Scientist: The target is a bacterial histidine kinase/HSP90-like ATPase domain-containing protein, possibly just one domain of it: MRYGKETKLGTSDVLDKSEEYFGEGGLGLELVSRDDCCISLVGGGGHVTVTVSEGEKTSVDLETREWDYHVKKFMADELK

The starting binder is a nanobody: EVQLVESGGGLVQAGGSLRLSCVASGITISGHFLAWYRQPPGNERDWVATILEDFTAYADSVKGRFTVSRDNAKNTLYLQMNSLEPEDTATYYCWDYKLRIWGQGTLVTVSS

The two are predicted to dock like this:
Amino acid sequence: MRYGKETKLGTSDVLDKSEEYFGEGGLGLELVSRDDCCISLVGGGGHVTVTVSEGEKTSVDLETREWDYHVKKFMADELK
Amino acid sequence: EVQLVESGGGLVQAGGSLRLSCVASGITISGHFLAWYRQPPGNERDWVATILEDFTAYADSVKGRFTVSRDNAKNTLYLQMNSLEPEDTATYYCWDYKLRIWGQGTLVTVSS
């Protein structure tokens, strides 16, 4: 499933929060890759991929399998 | 004032068990993203376990031995530690991701 939201946070801040929330020290997913635009994590038979792009506000695209509840909670709690 | 207060630490022999508590005051932690961390003497803080509602996750070094839980009625986070080893010796802290606050810590010493 794919989810989208705009945020006042910078692109690097969104990726940092994503790594903290989903990765080791958070939900415990394994970090597969991270670069300037994107972070990808796997675990629990699924994945989370966060893609950011700059603009007037940061556009955040979240694609996931098996982690939909947690992705929606992340969007509501962390991307304001 | 909002505070997290850890307790339950102490001296225990290897193979033993302890249950740590983290009591929150000044705020209700129901639904909060909470974690246990530990700081071995002379080292950095290491993640131990996370709880968010019914979801839990553990560091590999503690899987199968430690269990995180919460009691929302008591506004308390727990860490049940079984089969303790000397390497588990550390000050244990609770962390609230929403509030960005730490407790003061409780010392656990595991002797051989």
């Amino acid at each position: 499933m794919r989810y989208g939201k705009e945020t006042k946070l910078g692109t690097s801040d969104v990726l940092d929060k994503s790594e903290e929330y989903f990765g080791e020290g958070g939900l415990g997913l394994e970090l597969v890759s991270r670069d300037d635009c994107c972070i990808s994590l796997v675990g629990g038979g699924g994945h989370v991929t966060v893609t950011v792009s700059e603009g007037e506000k940061t556009s955040v695209d979240l694609e996931t399998r098996e982690w939909d509840y947690h992705v929606k909670k992340f969007m509501a709690d962390e991307l304001k | 004032e909002v505070q997290l207060v850890e307790s339950g630490g102490g001296l225990v022999q290897a193979g033993g068990s302890l249950r740590l508590s983290c009591v929150a005051s000044g705020i209700t932690i129901s639904g909060h993203f909470l974690a246990w961390y530990r700081q071995p003497p002379g080292n950095e803080r290491d993640w131990v376990a996370t709880i968010l509602e019914d979801f839990t996750a553990y560091a590999d070094s503690v899987k199968g031995r430690f269990t995180v839980s919460r009691d929302n009625a008591k506004n308390t986070l727990y860490l049940q530690m079984n089969s303790l080893e000397p390497e588990d010796t550390a000050t244990y802290y609770c962390w609230d991701y929403k509030l960005r606050i730490w407790g003061q810590g409780t010392l656990v010493t595991v002797s051989s």

Where do they meet?

Colleague: Around a glycine-rich target loop, Glu24 to Gly28, flanked by Glu20 and Tyr21 on one helix and Tyr69, His70 and Lys73 on another, with Trp67 nearby. The nanobody uses all three CDRs and its framework Trp47. Numbering is sequential along each chain and follows no antibody scheme. Every structure and binding effect here, however plausible, is computed rather than measured.

Scientist: Could F33I cost the binder some of its grip?

Colleague: Yes, the predicted grip loosens. Phe33 in CDR1 rests against the target's Tyr21, Gly26 and Leu27, and with isoleucine there is no reliable pose. Isoleucine is also hydrophobic, but it is shorter and branches near the backbone, so it may fill that space poorly.

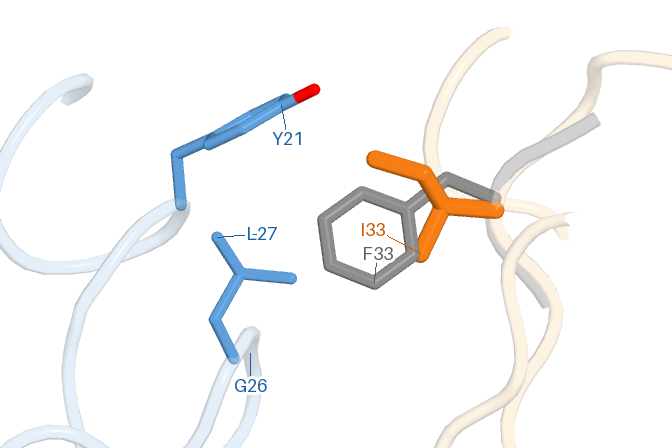
F33I overlaid on the earlier pose beside Tyr21, Gly26 and Leu27, with the old side chain gray, the new one orange and target residues blue. Each close-up shows one of several predicted models, with close polar atoms joined by dashes; some don't hold up in repeat predictions, and the text doesn't count them.

Scientist: Real talk, is A57F bad news for binding?

Colleague: Yes, predicted binding suffers. Ala57 in CDR2 only grazes the target's Gly26 and Leu27, and the mutant cannot be placed with confidence. A phenyl ring may need more room than the loop leaves.

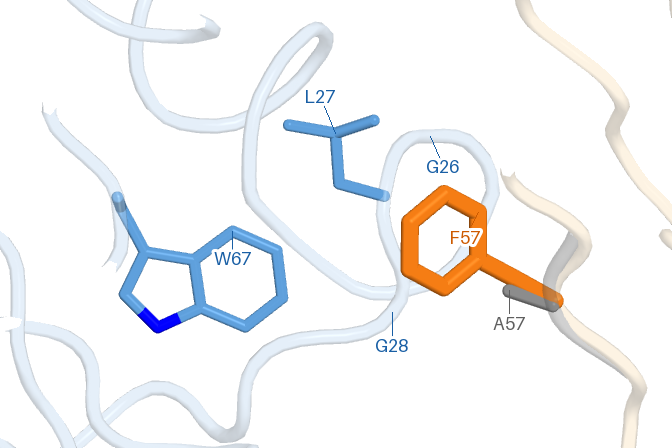
A57F overlaid on the earlier pose, with the target's Gly26, Leu27, Gly28 and Trp67.

Scientist: Would you label L52E a gain, a loss or neutral?

Colleague: A predicted loss. Leu52 in CDR2 leans on the target's Lys73. Glutamate could in principle pair with that lysine, but no dependable complex emerges. Lysine has a long hydrocarbon stem, and nonpolar contact there may matter more than an opposite charge.

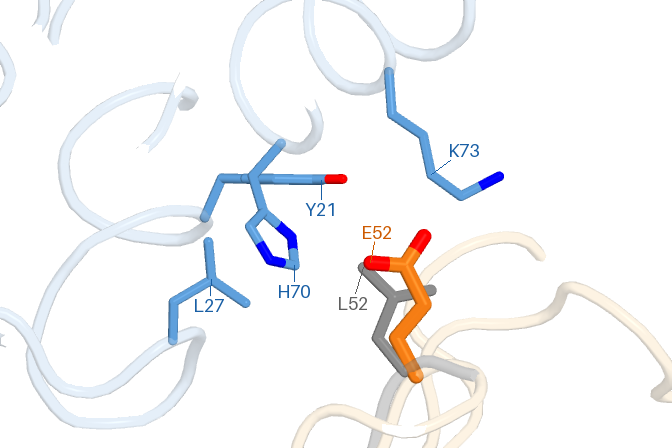
L52E overlaid on the earlier pose, with the target's Tyr21, Leu27, His70 and Lys73.

Scientist: What is the impact of F55E on binding strength?

Colleague: It is predicted to decrease. Phe55 in CDR2 nestles against the target's Leu27, Trp67 and His70, while the glutamate mutant's placement is uncertain. A charged group is probably costly to bury in this largely hydrophobic, aromatic patch.

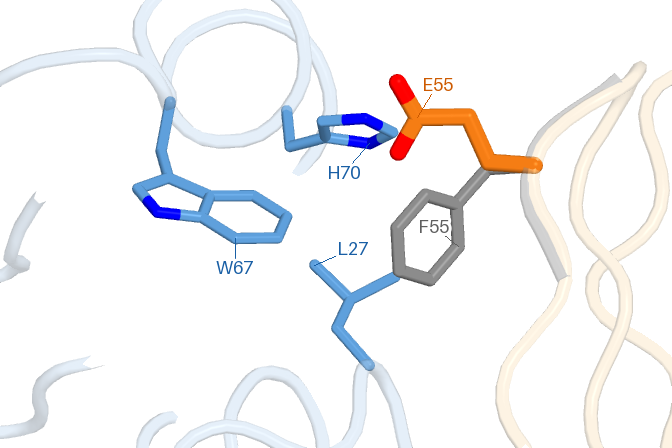
F55E overlaid on the earlier pose, with the target's Leu27, Trp67 and His70.

Scientist: Would swapping the current lead for L52F improve our hit?

Colleague: No, it is a predicted setback, again without a trustworthy pose. Phenylalanine keeps the position beside the target's Lys73 nonpolar, so that alone is not enough. Taken with the glutamate result, this suggests leucine's size and shape matter too.

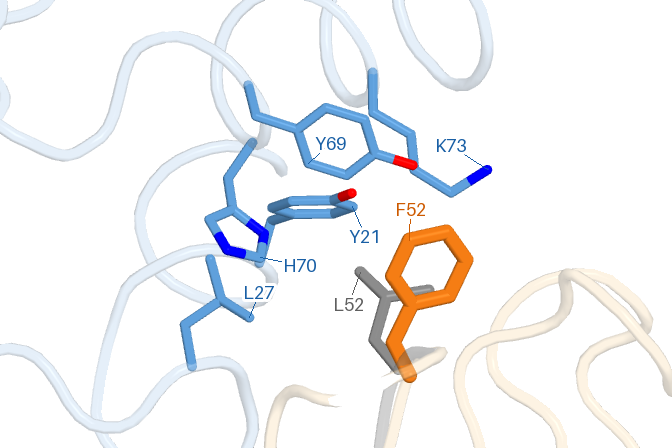
L52F overlaid on the earlier pose, with the target's Tyr21, Leu27, Tyr69, His70 and Lys73.

Scientist: Could G31A weaken the binder's hold?

Colleague: No, the modelled hold stays about as before. Position 31 in CDR1 just brushes the target's Lys73 with either residue. The added methyl seems to offer little, and the starting design remains the current lead.

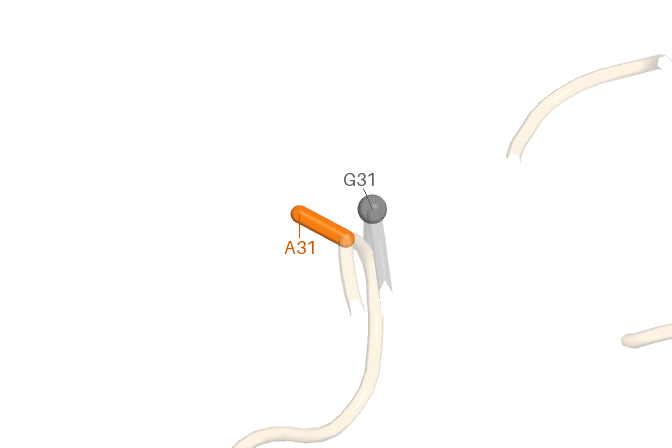
G31A in close-up, with no target residue near enough to be drawn.

Scientist: Is F55W bad news?

Colleague: Yes, binding is expected to suffer. Tryptophan keeps an aromatic ring where Phe55 meets the target's Leu27, Trp67 and His70, yet the mutant finds no convincing fit. The patch may be selective for size as well as chemistry, with the indole too broad for it.

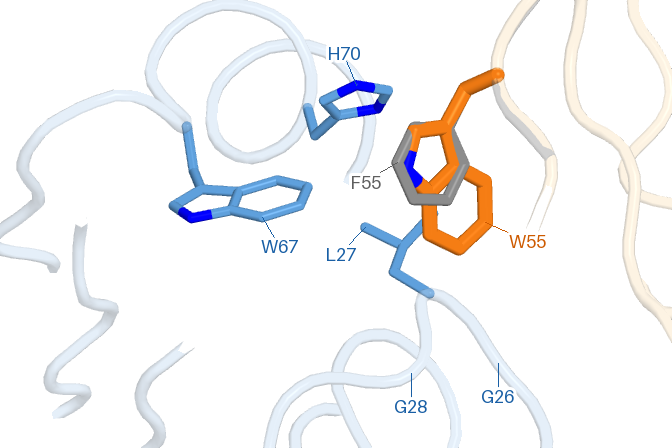
F55W overlaid on the earlier pose, with the target's Gly26, Leu27, Gly28, Trp67 and His70.

Scientist: Gain, loss or neutral for Y97W?

Colleague: A loss in the predictions. Tyr97 in CDR3 lies against the target's Glu20 and hydrogen-bonds to the backbone of its Gly25. Tryptophan gives no reliable arrangement. It lacks the hydroxyl and adds bulk, either of which might be unwelcome in these polar surroundings.

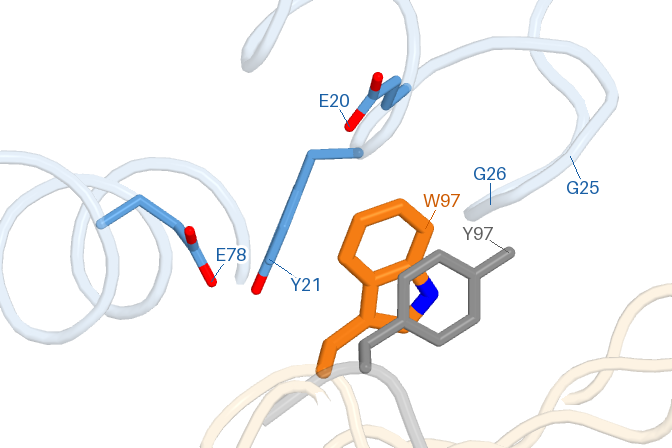
Y97W in close-up, with the target's Glu20, Tyr21, Gly25, Gly26 and Glu78.

Scientist: How does A57T affect binding strength?

Colleague: Computed strength decreases, and the pose becomes uncertain. Threonine is only modestly larger than alanine, yet like phenylalanine it does worse. Ala57's light contact with the target's Gly26 and Leu27 may therefore mark a narrow gap with little room to fill.

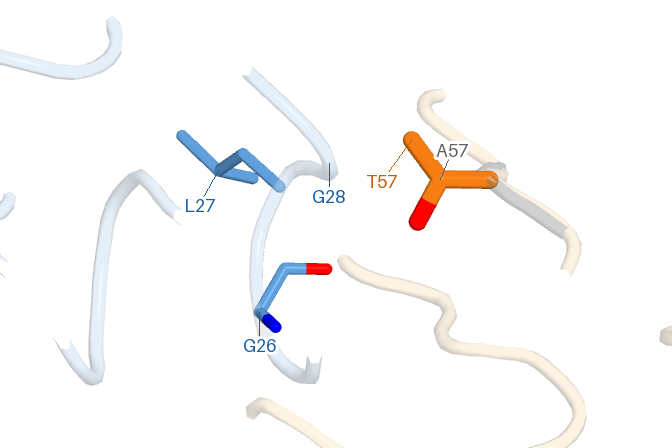
A57T overlaid on the earlier pose, with the target's Gly26, Leu27 and Gly28.

Scientist: Would R100Y be an improvement on the current lead?

Colleague: No, a modelled setback. Arg100 in CDR3 forms a salt bridge with the target's Glu20. Neutral tyrosine cannot make that bridge, and the mutant has no dependable placement, which suggests the charge pair helps anchor CDR3.

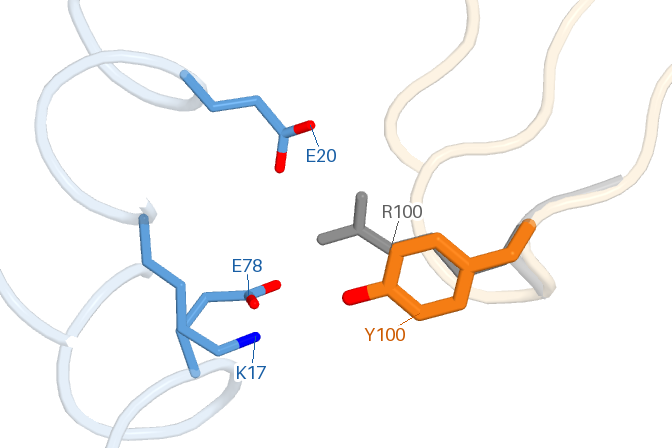
R100Y overlaid on the earlier pose, with the target's Lys17, Glu20 and Glu78.

Scientist: Could Y97R cost the binder some grip?

Colleague: No, the predicted grip tightens greatly, and this mutant becomes the current lead. Arg97 gives up tyrosine's hydrogen bond to the target's Gly25, but forms salt bridges with the target's Glu20 and Glu78 and rests against its Tyr21. Arginine's long reach and broad, positive tip suit a pair of acidic residues. It also comes near the target's positive Lys17, but the attractions apparently outweigh that repulsion.

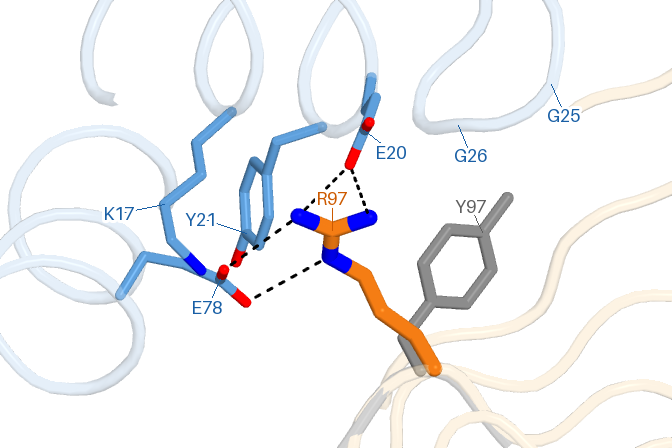
Y97R in close-up, with the target's Lys17, Glu20, Tyr21, Gly25, Gly26 and Glu78.

Scientist: With Arg97 carried forward, is T50K bad news?

Colleague: Yes, predicted binding suffers badly. Thr50 in CDR2 sits against the target's Gly26 and hydrogen-bonds to its backbone. With lysine, no credible pose is found. Glycine has no side chain, so a short hydroxyl-bearing residue can reach its backbone at close range, where a long, charged one probably cannot fit.

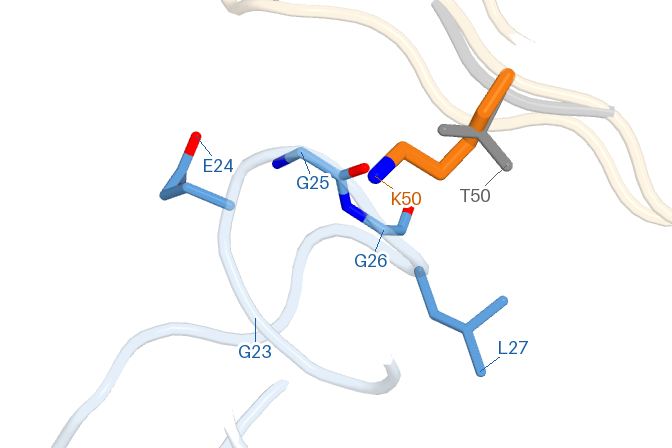
T50K overlaid on the earlier pose, with the target's Gly23, Glu24, Gly25, Gly26 and Leu27.

Scientist: How would you label F33M?

Colleague: A large predicted gain, so the current lead now carries both Met33 and Arg97. Methionine meets the same target residues as phenylalanine, Tyr21, Gly26 and Leu27, while the binder's Phe55 loses contact with the target's His70. Those contacts don't explain the gain. Perhaps a long, flexible, unbranched chain settles in better than a rigid ring or a branched isoleucine, though the isoleucine mutant still had Tyr97.

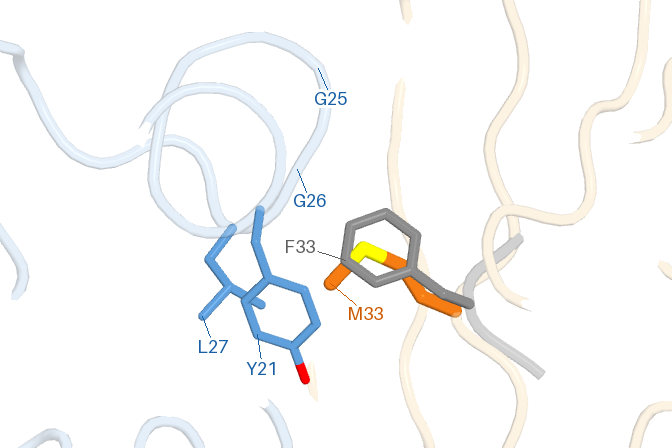
F33M in close-up, with the target's Tyr21, Gly25, Gly26 and Leu27.

Scientist: What does R97Y do to binding strength now that Met33 is present?

Colleague: Predicted strength drops sharply. The restored tyrosine lies against the target's Glu20 and Tyr21 and hydrogen-bonds to the backbone of its Lys17. That removes a like-charge pairing with Lys17, but also position 97's salt bridges to Glu20 and Glu78. Arginine thus comes out ahead with either phenylalanine or methionine at 33, most likely because of those bridges.

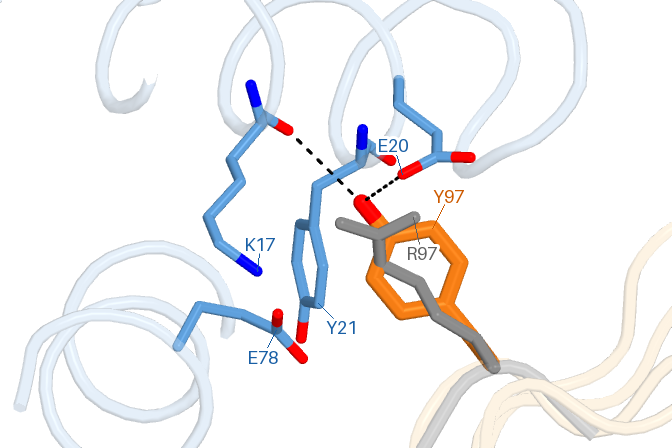
R97Y in close-up, with the target's Lys17, Glu20, Tyr21 and Glu78.

Scientist: Would trading the current lead for W95G improve our hit?

Colleague: No, it is a major predicted setback. Neither tryptophan nor glycine at this CDR3 position touches the target consistently. Elsewhere the changes even look helpful: the binder's Phe55 regains the target's His70, Arg97 adds packing against Glu20, and both CDR3 arginines lose their closeness to the target's Lys17. The contacts don't account for the loss. Trp95 may support the shape of CDR3, which a flexible glycine would do poorly.

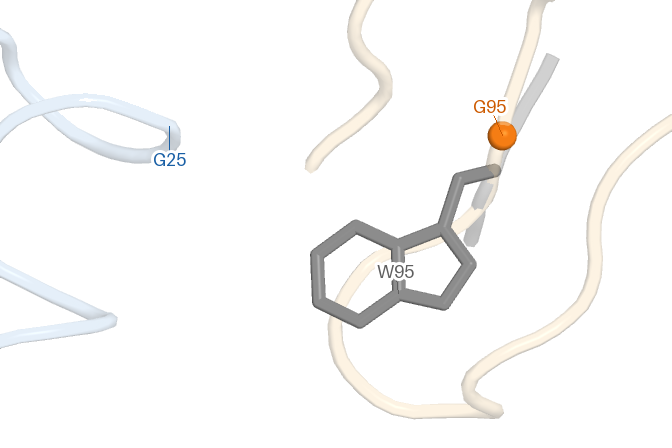
W95G in close-up, with the target's Gly25.

Scientist: Could R97E loosen the grip?

Colleague: Yes, the modelled grip loosens greatly, and no reliable pose remains. Glutamate might complement the target's Lys17, but it would put a negative charge beside Glu20 and Glu78, arginine's salt-bridge partners. Along with the tyrosine and tryptophan results, that suggests the acidic residues set the preference here.

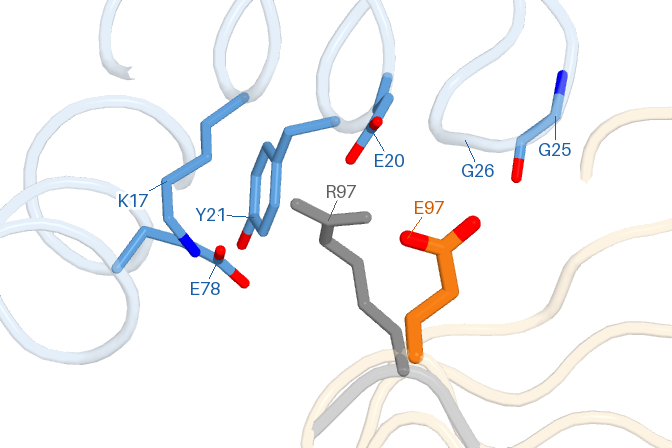
R97E overlaid on the earlier pose, with the target's Lys17, Glu20, Tyr21, Gly25, Gly26 and Glu78.

Scientist: Which design comes out best overall?

Colleague: The one carrying Y97R and F33M: EVQLVESGGGLVQAGGSLRLSCVASGITISGHMLAWYRQPPGNERDWVATILEDFTAYADSVKGRFTVSRDNAKNTLYLQMNSLEPEDTATYYCWDRKLRIWGQGTLVTVSS

It is predicted to bind far better than the starting nanobody, and its interface is modelled with confidence.

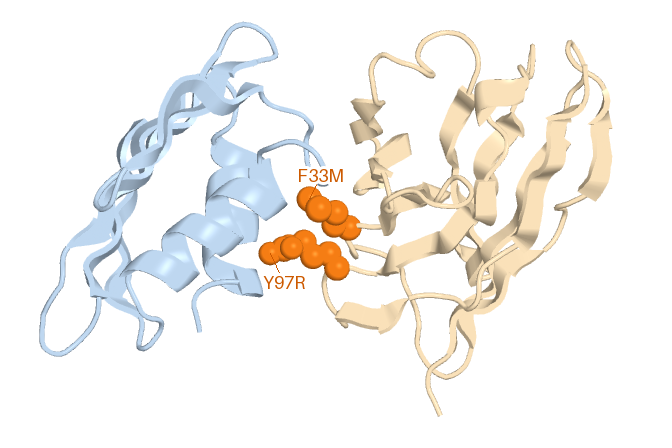
The whole final complex, with the target pale blue, the binder pale orange and the side chains that differ from the start as orange spheres.

Scientist: So what does this target want from a binder?

Colleague: The predictions favor positive charge facing its acidic residues, despite the nearby Lys17: Arg97 for the target's Glu20 and Glu78, and Arg100 for Glu20. They also favor well-fitted nonpolar side chains, with the binder's Met33 against Tyr21, Gly26 and Leu27, its Phe55 against Leu27 and Trp67, and its Leu52 along Lys73. Next to the glycine-rich loop they favor small residues, Thr50 for its hydrogen bond to the target's Gly26 backbone and Ala57 presumably for clearance.

The binder's Trp47 lies on the target's Glu24 and Gly25, and its Glu53 hydrogen-bonds to Tyr69, though neither is tested by substitution. Its Gly31 makes a backbone hydrogen bond to the target's Lys73 in the final model, while alanine there is about neutral in the starting design.

The predictions argue against glutamate at binder positions 52, 55 or 97, aromatic replacements for either arginine, isoleucine at 33, and extra bulk at 50, 52, 55 or 57. They also favor keeping Trp95, even though it makes no steady contact with the target.